The target is a glutaredoxin-like protein from Pezizales, or possibly one domain of it, with the sequence: MHQTLVLFLRRLPIHITLYSRATCSLCDTARTELSQAWEKRPFEYAEVDVMKDDKWRVYEFDVPVIHVSRTIGEKGIEEGEKTRKLMHKFKAAEVVGVMEKVLSEGGVERKEGGVEDGRSY

The starting design is a helical minibinder of 68 residues: SLAEVEMARMALYELLDREAPESEFQTLLSMVKIAERGGSPAARREFRRIKPGIRRRIEQIREEARNQ

Predicted structure:
Amino acid sequence: MHQTLVLFLRRLPIHITLYSRATCSLCDTARTELSQAWEKRPFEYAEVDVMKDDKWRVYEFDVPVIHVSRTIGEKGIEEGEKTRKLMHKFKAAEVVGVMEKVLSEGGVERKEGGVEDGRSY
Amino acid sequence: SLAEVEMARMALYELLDREAPESEFQTLLSMVKIAERGGSPAARREFRRIKPGIRRRIEQIREEARNQ
Repeated sequence: MHQTLVLFLRRLPIHITLYSRATCSLCDTARTELSQAWEKRPFEYAEVDVMKDDKWRVYEFDVPVIHVSRTIGEKGIEEGEKTRKLMHKFKAAEVVGVMEKVLSEGGVERKEGGVEDGRSY
Repeated sequence: SLAEVEMARMALYELLDREAPESEFQTLLSMVKIAERGGSPAARREFRRIKPGIRRRIEQIREEARNQ
């Protein structure tokens, strides 16, 4: 990846939240994969212990779960529609792919396929 | 009982952690259903939270198999 492109991507606000549980070896594996993904495409990062927040207790049996989104202003809140989710098991390449998808959707609504959708149907 | 709930929770954590095959989750689900019927109201409530977790993992395994 060219240095200029890397610097540009580091300025884009991708936020990844890892939902985890204290005793969870798959969550440790996920952290390793996320570290590898970060080396390829930097992102802002936070962790939430699902057992300490009733809002996220629903993920107790699904961790590790990540939410990948673009940060929007001070709210910093991912909206359900624009947040991508990976759960249970994922590799660094998958995380990078999801980040790329979020960036393309957030910056440009759709990749124009060269025609309007009604014509290429 | 609540002790049975805790045992079921820990069993589920173990199955998730070692990525057990679907058959083991089906077995755990069957055992949880039996334990739920004999449990106190508090225990039954907790089992109702555990069962969906087991079912979601089973569905994920089936989906992964379809995507091969």

The site comprises target residues S25, L26, M51, R57, V58, E60, F61 and D62 in helices, and R21, C24, H88 and K89 in loops. Binder residues R9, L12, Y13, L16 and I50 gather around target F61, with polar contacts on either side. All structures and binding effects here are model predictions, and experiments might show otherwise. Each candidate is made from, and compared with, the best design so far, called the parent.

## Candidate 1: serine at 49

The swap R49->S removes an arginine from the binder's third helix, where it lies near the like-charged target R57. It is computed to be strongly unfavorable. The candidate cannot be placed reliably on the target, and the apparent charge repulsion does not explain why the arginine matters.

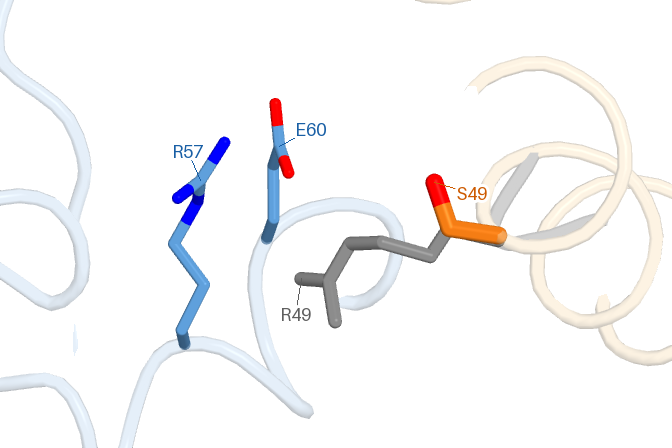
R49->S is overlaid on the parent's pose near target R57 and E60, with the old side chain gray, the new one orange and target residues blue. Here and below, any dashes link polar atoms that lie close in one sampled model; the discussion ignores those that don't recur across predictions.

## Candidate 2: alanine at 49

R49->A replaces the same neighbor of target R57 with a small residue that suits helices. This candidate ranks far worse, again with an uncertain binding mode. Since alanine fares like serine, the loss probably lies in arginine's reach or charge rather than in helix stability.

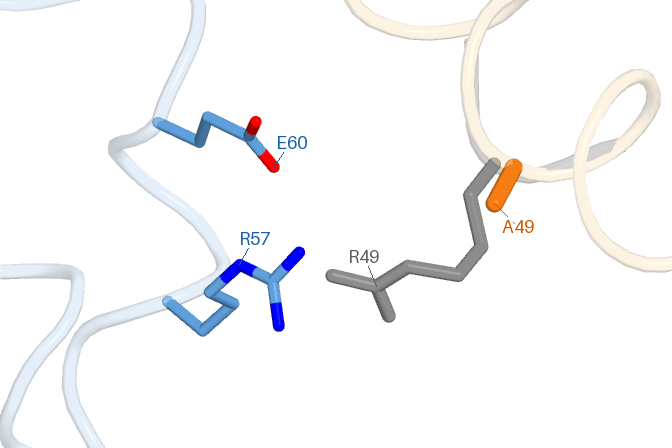
R49->A is overlaid on the parent's pose beside target R57 and E60.

## Candidate 3: tyrosine at 17

D17->Y alters a first-helix aspartate that hydrogen-bonds to both the side chain and the backbone of target S25. The swap is predicted to be harmful. No dependable pose emerges, plausibly because a bulky ring cannot reproduce the close bonding of a short carboxylate.

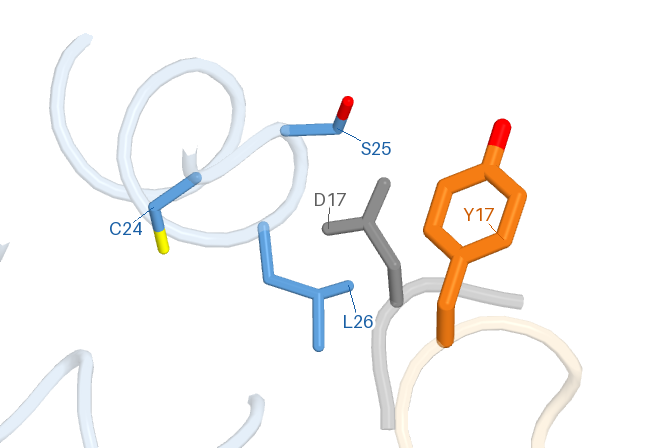
D17->Y is shown with target C24, S25 and L26.

## Candidate 4: proline at 16

Binder L16 rests against target F61, and L16->P puts proline in its place. The change is expected to reduce affinity sharply, and the model no longer settles on a complex. Proline lacks a backbone amide hydrogen, so it may distort the first helix as well as give up a hydrophobic contact.

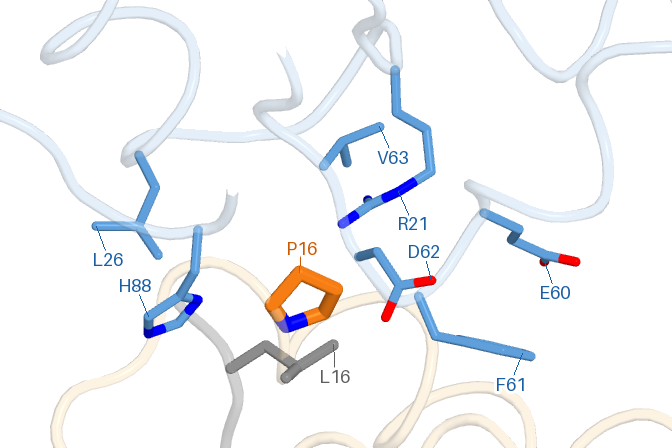
L16->P is overlaid on the parent's pose among target residues including L26, F61 and H88.

## Candidate 5: glutamine at 57

R57->Q changes the binder's own R57, which lies against target H88 and hydrogen-bonds to it. The candidate ranks worse, and its placement is doubtful. Glutamine can also form hydrogen bonds, but it may be too short to serve H88 in the same way.

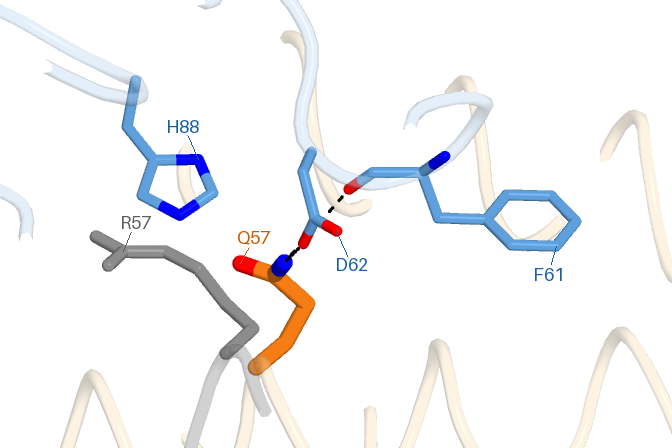
Binder R57->Q is shown with target F61, D62 and H88.

## Candidate 6: positions 57 and 60

R57->T removes the binder's hydrogen bond to target H88, while Q60->W replaces a glutamine that only grazes target D62 and H88. Together they are predicted to be advantageous, and this candidate becomes the parent. T57 makes little contact, but W60 lies against target H88 and K89. A broad ring suits both a histidine face and a lysine's hydrocarbon stem, which may outweigh the lost bond.

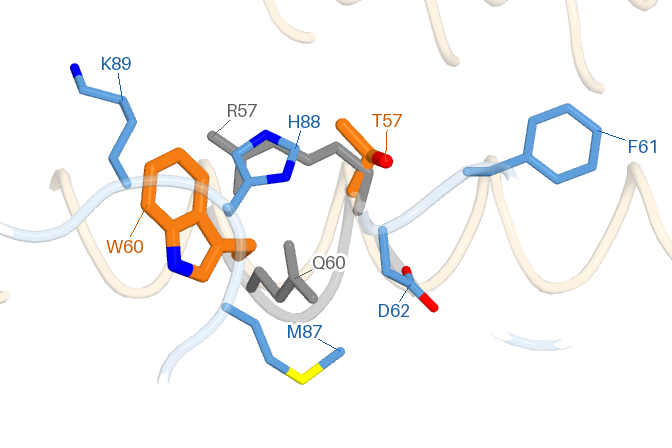
Q60->W and R57->T are shown with target F61, D62, H88 and K89.

## Candidate 7: positions 13, 57 and 60

Binder Y13->Q removes a ring that touches target R21, E60 and F61 and hydrogen-bonds to that glutamate. Alongside it, T57->L alters a marginal contact and W60->N removes the ring beside target H88 and K89. The combination is computed to be highly unfavorable and yields no trustworthy complex. Losing both aromatic surfaces is a likely cause, though the swaps cannot be separated.

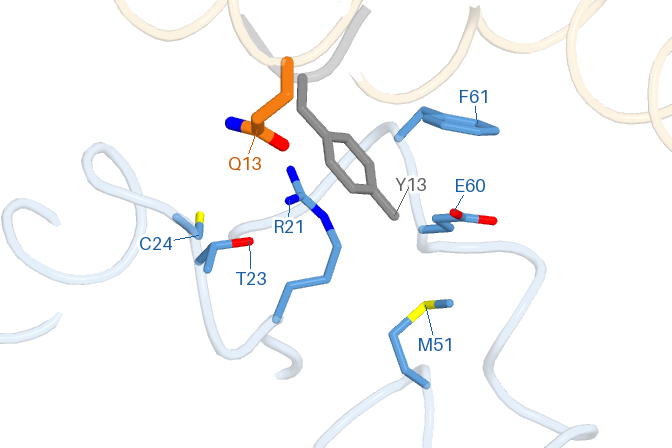
Y13->Q is overlaid on the parent's pose near target R21, M51, E60 and F61.

## Candidate 8: arginine at 57

T57->R restores the binder's original arginine where threonine just brushes target F61 and H88. The swap is predicted to be helpful and is carried forward. The arginine again leans on H88 and hydrogen-bonds to it. This new parent differs from the start only by Q60->W, so the tryptophan is a predicted gain in its own right, and the earlier threonine appears to have been a cost.

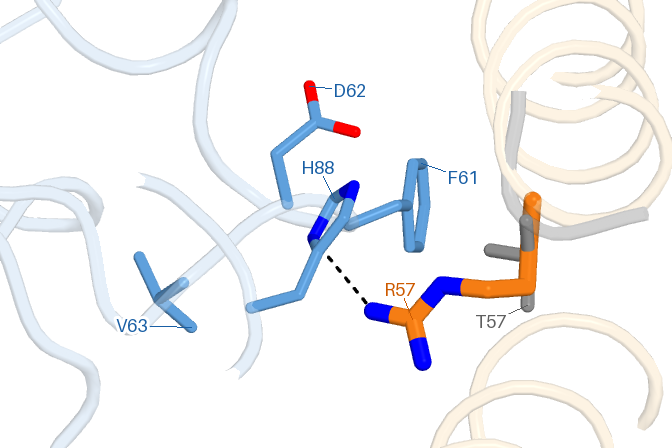
Binder T57->R is shown with target F61, D62 and H88.

## Candidate 9: positions 49 and 56

R49->D reverses the charge of a binder residue that, in this parent, forms a salt bridge with target E60 and a hydrogen bond to the backbone of target R57. R56->K shortens the binder's salt-bridge partner for target D62. The pair is predicted to be severely damaging, with no reliable placement. Aspartate could repel target E60, and these arginine contacts also suggest why small residues at 49 fare poorly. The lysine's share is unknown.

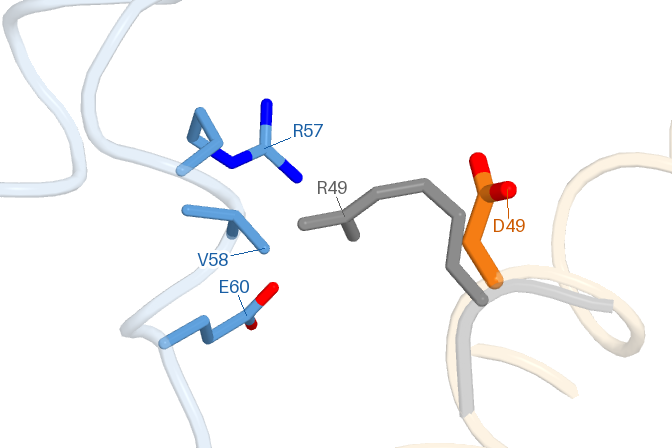
R49->D is overlaid on the parent's pose near target R57, V58 and E60.

## Candidate 10: positions 13 and 57

Y13->F deletes the binder hydroxyl available to bond with target E60, and R57->D replaces the binder arginine that engages target H88. The candidate ranks far below the parent, and its pose is unresolved. Either lost hydrogen bond could matter, as could a new negative charge near the acidic target D62.

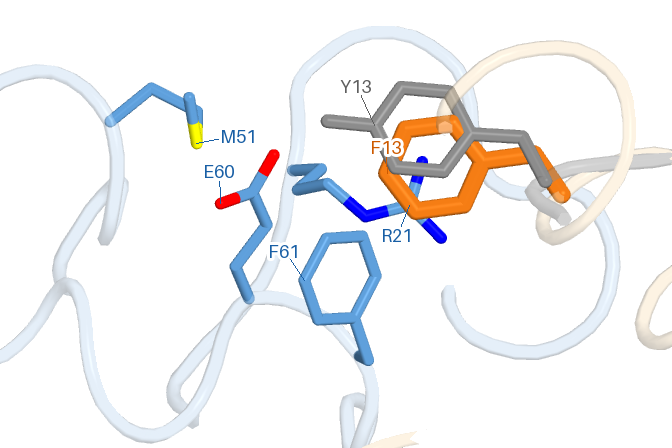
Y13->F is overlaid on the parent's pose beside target R21, M51, E60 and F61.

## Candidate 11: positions 19, 27 and 60

E19->G strips a binder loop residue that touches target L26 and forms a salt bridge with target K89. T27->F alters a second-helix position away from the interface, and W60->E replaces the ring against target H88. These swaps are expected to reduce affinity greatly. Neither G19 nor F27 holds a contact. Binder E60 still touches and hydrogen-bonds to H88, but sits near the like-charged target D62. That repulsion and the missing salt bridge may both contribute.

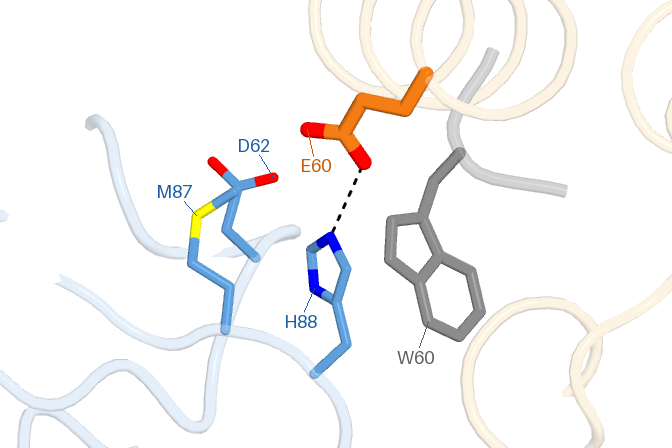
W60->E is shown with target D62, M87 and H88.

## Candidate 12: positions 12 and 16

L12->V and L16->W respectively shrink and enlarge two binder leucines that flank target F61. The result is computed to be very unfavorable. V12 stays on F61, whereas W16 reaches target L26 and H88 instead. Despite small gains elsewhere, binder D17 loses its bond to the target S25 backbone, and binder E19 no longer rests on target L26 and K89. The tryptophan may crowd these neighbors, although valine could also play a part.

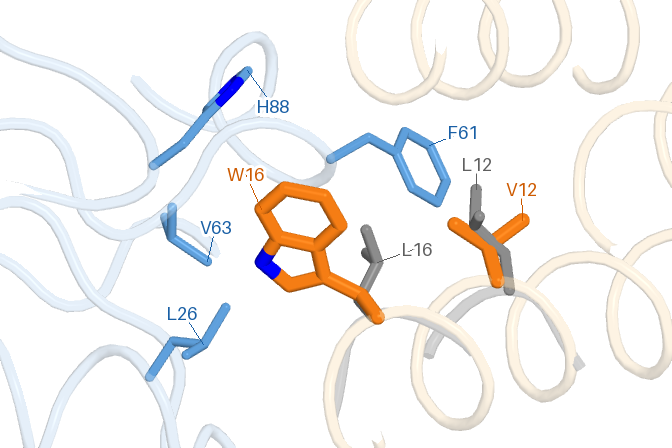
L16->W and L12->V are shown near target L26, F61 and H88, with the parent overlaid on the new pose.

## Candidate 13: threonine at 56

R56->T replaces the binder arginine that lies along target D62 and pairs with its charge. The swap is predicted to be harmful. Threonine makes no lasting contact, and a new bond from binder R57 to the target F61 backbone does not compensate. Reaching D62 seems to call for a long, positive side chain.

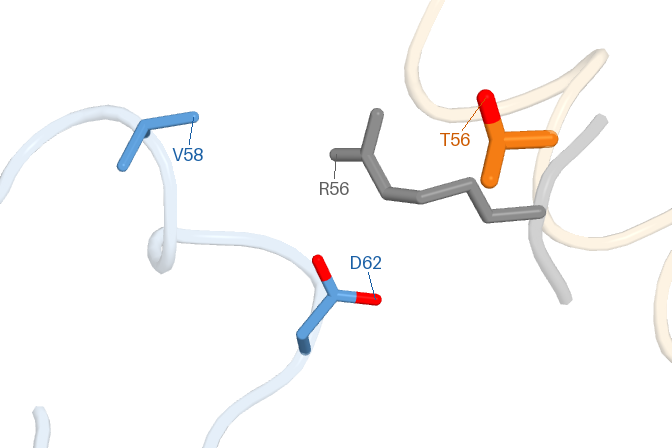
R56->T is shown with target V58 and D62.

## Candidate 14: positions 9, 56 and 60

In the binder, R9->L and R56->Q remove the arginines paired with target E60 and D62, respectively, while W60->Y changes the ring against target H88. This candidate ranks much worse and has no well-defined binding mode. Neutral residues cannot keep those salt bridges, a plausible cause that leaves the merit of tyrosine unsettled.

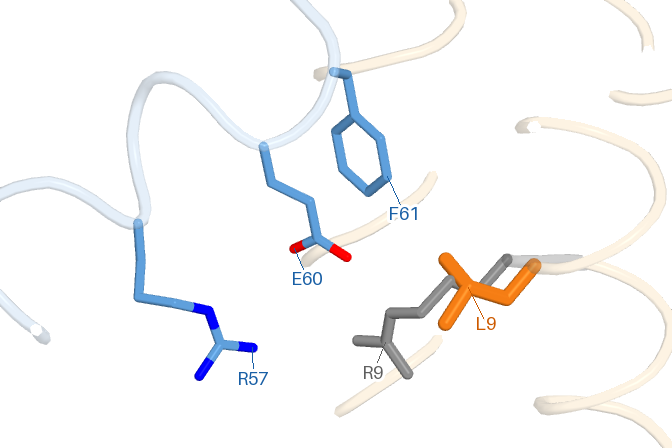
R9->L is shown with target R57, E60 and F61.

## Candidate 15: lysines at 49 and 57

R49->K and R57->K keep the charges of two binder arginines, the first bonded to target E60 and the target R57 backbone, the second to target H88. The pair is predicted to be highly damaging. K49 only skims target F61, K57 only skims H88, and binder E19 loses its close fit against target K89. Charge alone appears insufficient, perhaps because lysine lacks arginine's flat, multiply bonding guanidinium group.

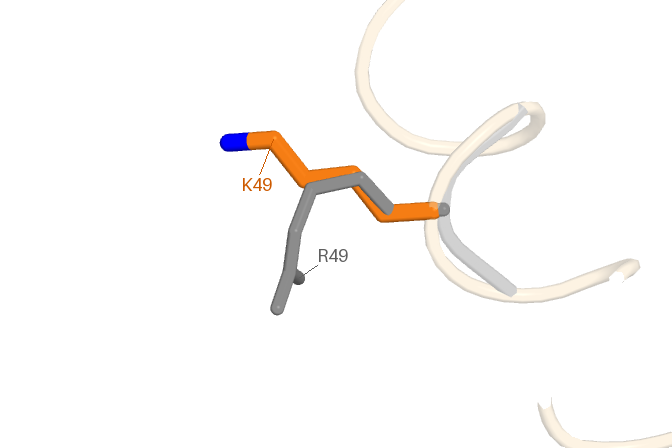
R49->K is shown with the parent overlaid on the new pose and no target residue close enough to draw.

## Candidate 16: positions 9 and 13

R9->K alters the binder's salt bridge to target E60, and Y13->I replaces the ring that spans target R21, E60 and F61. A large reduction in affinity is expected. K9 touches F61 and remains near the like-charged target R57 but forms no salt bridge, while I13 reaches only R21. Neither now engages target E60, which probably accounts for much of the loss.

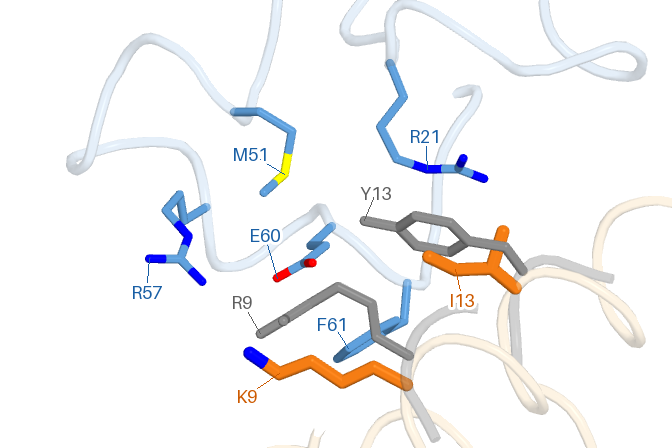
Y13->I and R9->K are shown with target R21, R57, E60 and F61.

## Candidate 17: positions 2, 12 and 60

L2->M changes a binder residue outside the interface, L12->F enlarges one that touches target F61, and W60->F trims the ring against target H88. The set is computed to be favorable and becomes the parent. M2 stays clear of the target, F12 meets F61, and F60 lies against both H88 and K89.

Binder E64 gains a salt bridge with target K89, and the binder D17 backbone gains a hydrogen bond to target S25. In exchange, binder L16 leaves target F61, binder E19 fits less closely against K89, and binder R57 loses its bond to H88. Better-fitting rings may explain the net gain, but no single swap can take the credit.

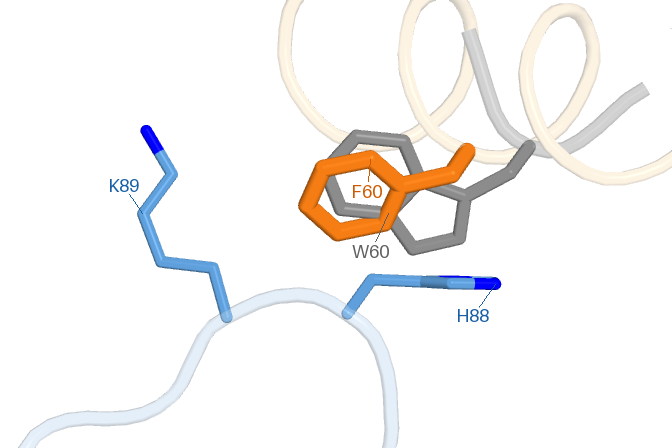
W60->F is shown with target H88 and K89.

## Candidate 18: positions 17 and 60

D17->E lengthens the binder residue bonded to the side chain and backbone of target S25, and F60->L removes the ring against target H88 and K89. The candidate ranks far worse, and its pose shifts. E17 still bonds to S25 and touches target L26, but the backbone bonds disappear, while L60 hardly reaches H88. The salt bridge from binder E64 to K89 also breaks. Keeping charge at one position and hydrophobicity at the other seems inadequate when the shapes change.

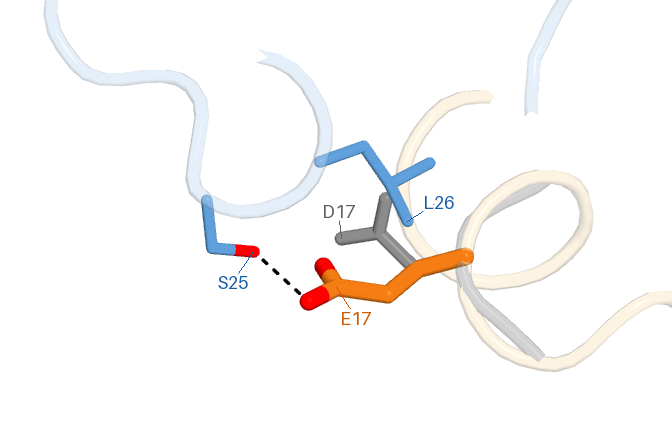
D17->E is shown near target S25 and L26, with the parent overlaid on the new pose.

## Candidate 19: positions 56 and 64

R56->Q and E64->S neutralize the binder residues that form salt bridges with target D62 and K89, respectively. The swaps are predicted to be very harmful. Neither replacement keeps a contact, and binder F60 slips off K89. Binder L16 returns to target F61 and binder R57 bonds to target H88 again, but these gains apparently cannot offset the lost charge pairs.

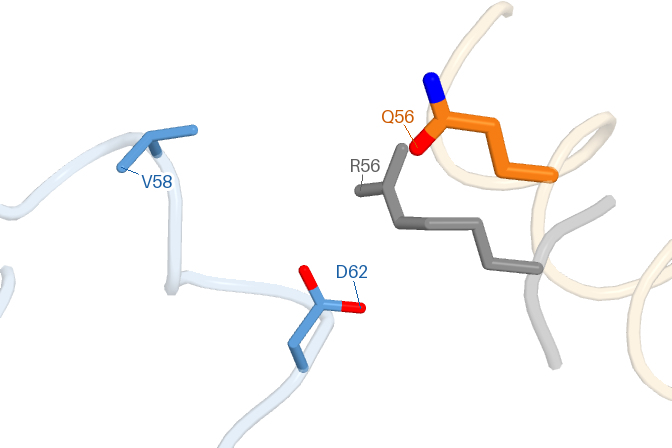
R56->Q is shown with target V58 and D62.

## What the predictions favor

The best design overall is candidate 17, which carries L2->M, L12->F and Q60->F relative to the start. It ranks far better than the starting design, and its interface is modelled with confidence. Its sequence is: SMAEVEMARMAFYELLDREAPESEFQTLLSMVKIAERGGSPAARREFRRIKPGIRRRIEFIREEARNQ

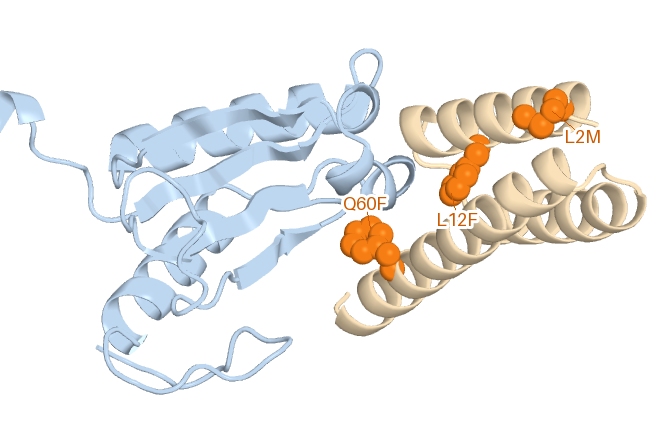
The final complex is shown with the target pale blue, the binder pale orange and the side chains that differ from the start as orange spheres.

The predictions favor a hydrophobic cluster around target F61, supplied by binder F12, Y13 and I50, and an aromatic ring at binder position 60 against target H88 and K89. Tryptophan helps there on its own, and phenylalanine does well in combination with other swaps.

Around these rings, the favored polar side chains have specific shapes. Binder R9, R49 and Y13 engage target E60, binder R56 pairs with target D62, and the short binder D17 bonds to target S25. Glutamates at binder positions 19 and 64 complement target K89. Arginine is also the best residue tried at binder position 57, although its bond to target H88 is absent from the final model.

The clearest things to avoid, on these predictions, are small residues at binder position 49, proline at 16, tyrosine at 17 and threonine at 56. Lysine for arginine, glutamate for D17, tryptophan at 16, replacements for Y13 and non-aromatic swaps at 60 also appear only in poorer candidates, though always alongside other changes. Arginines at 9 and 49 are worth keeping despite the nearby positive charge of target R57, probably because they reach target E60.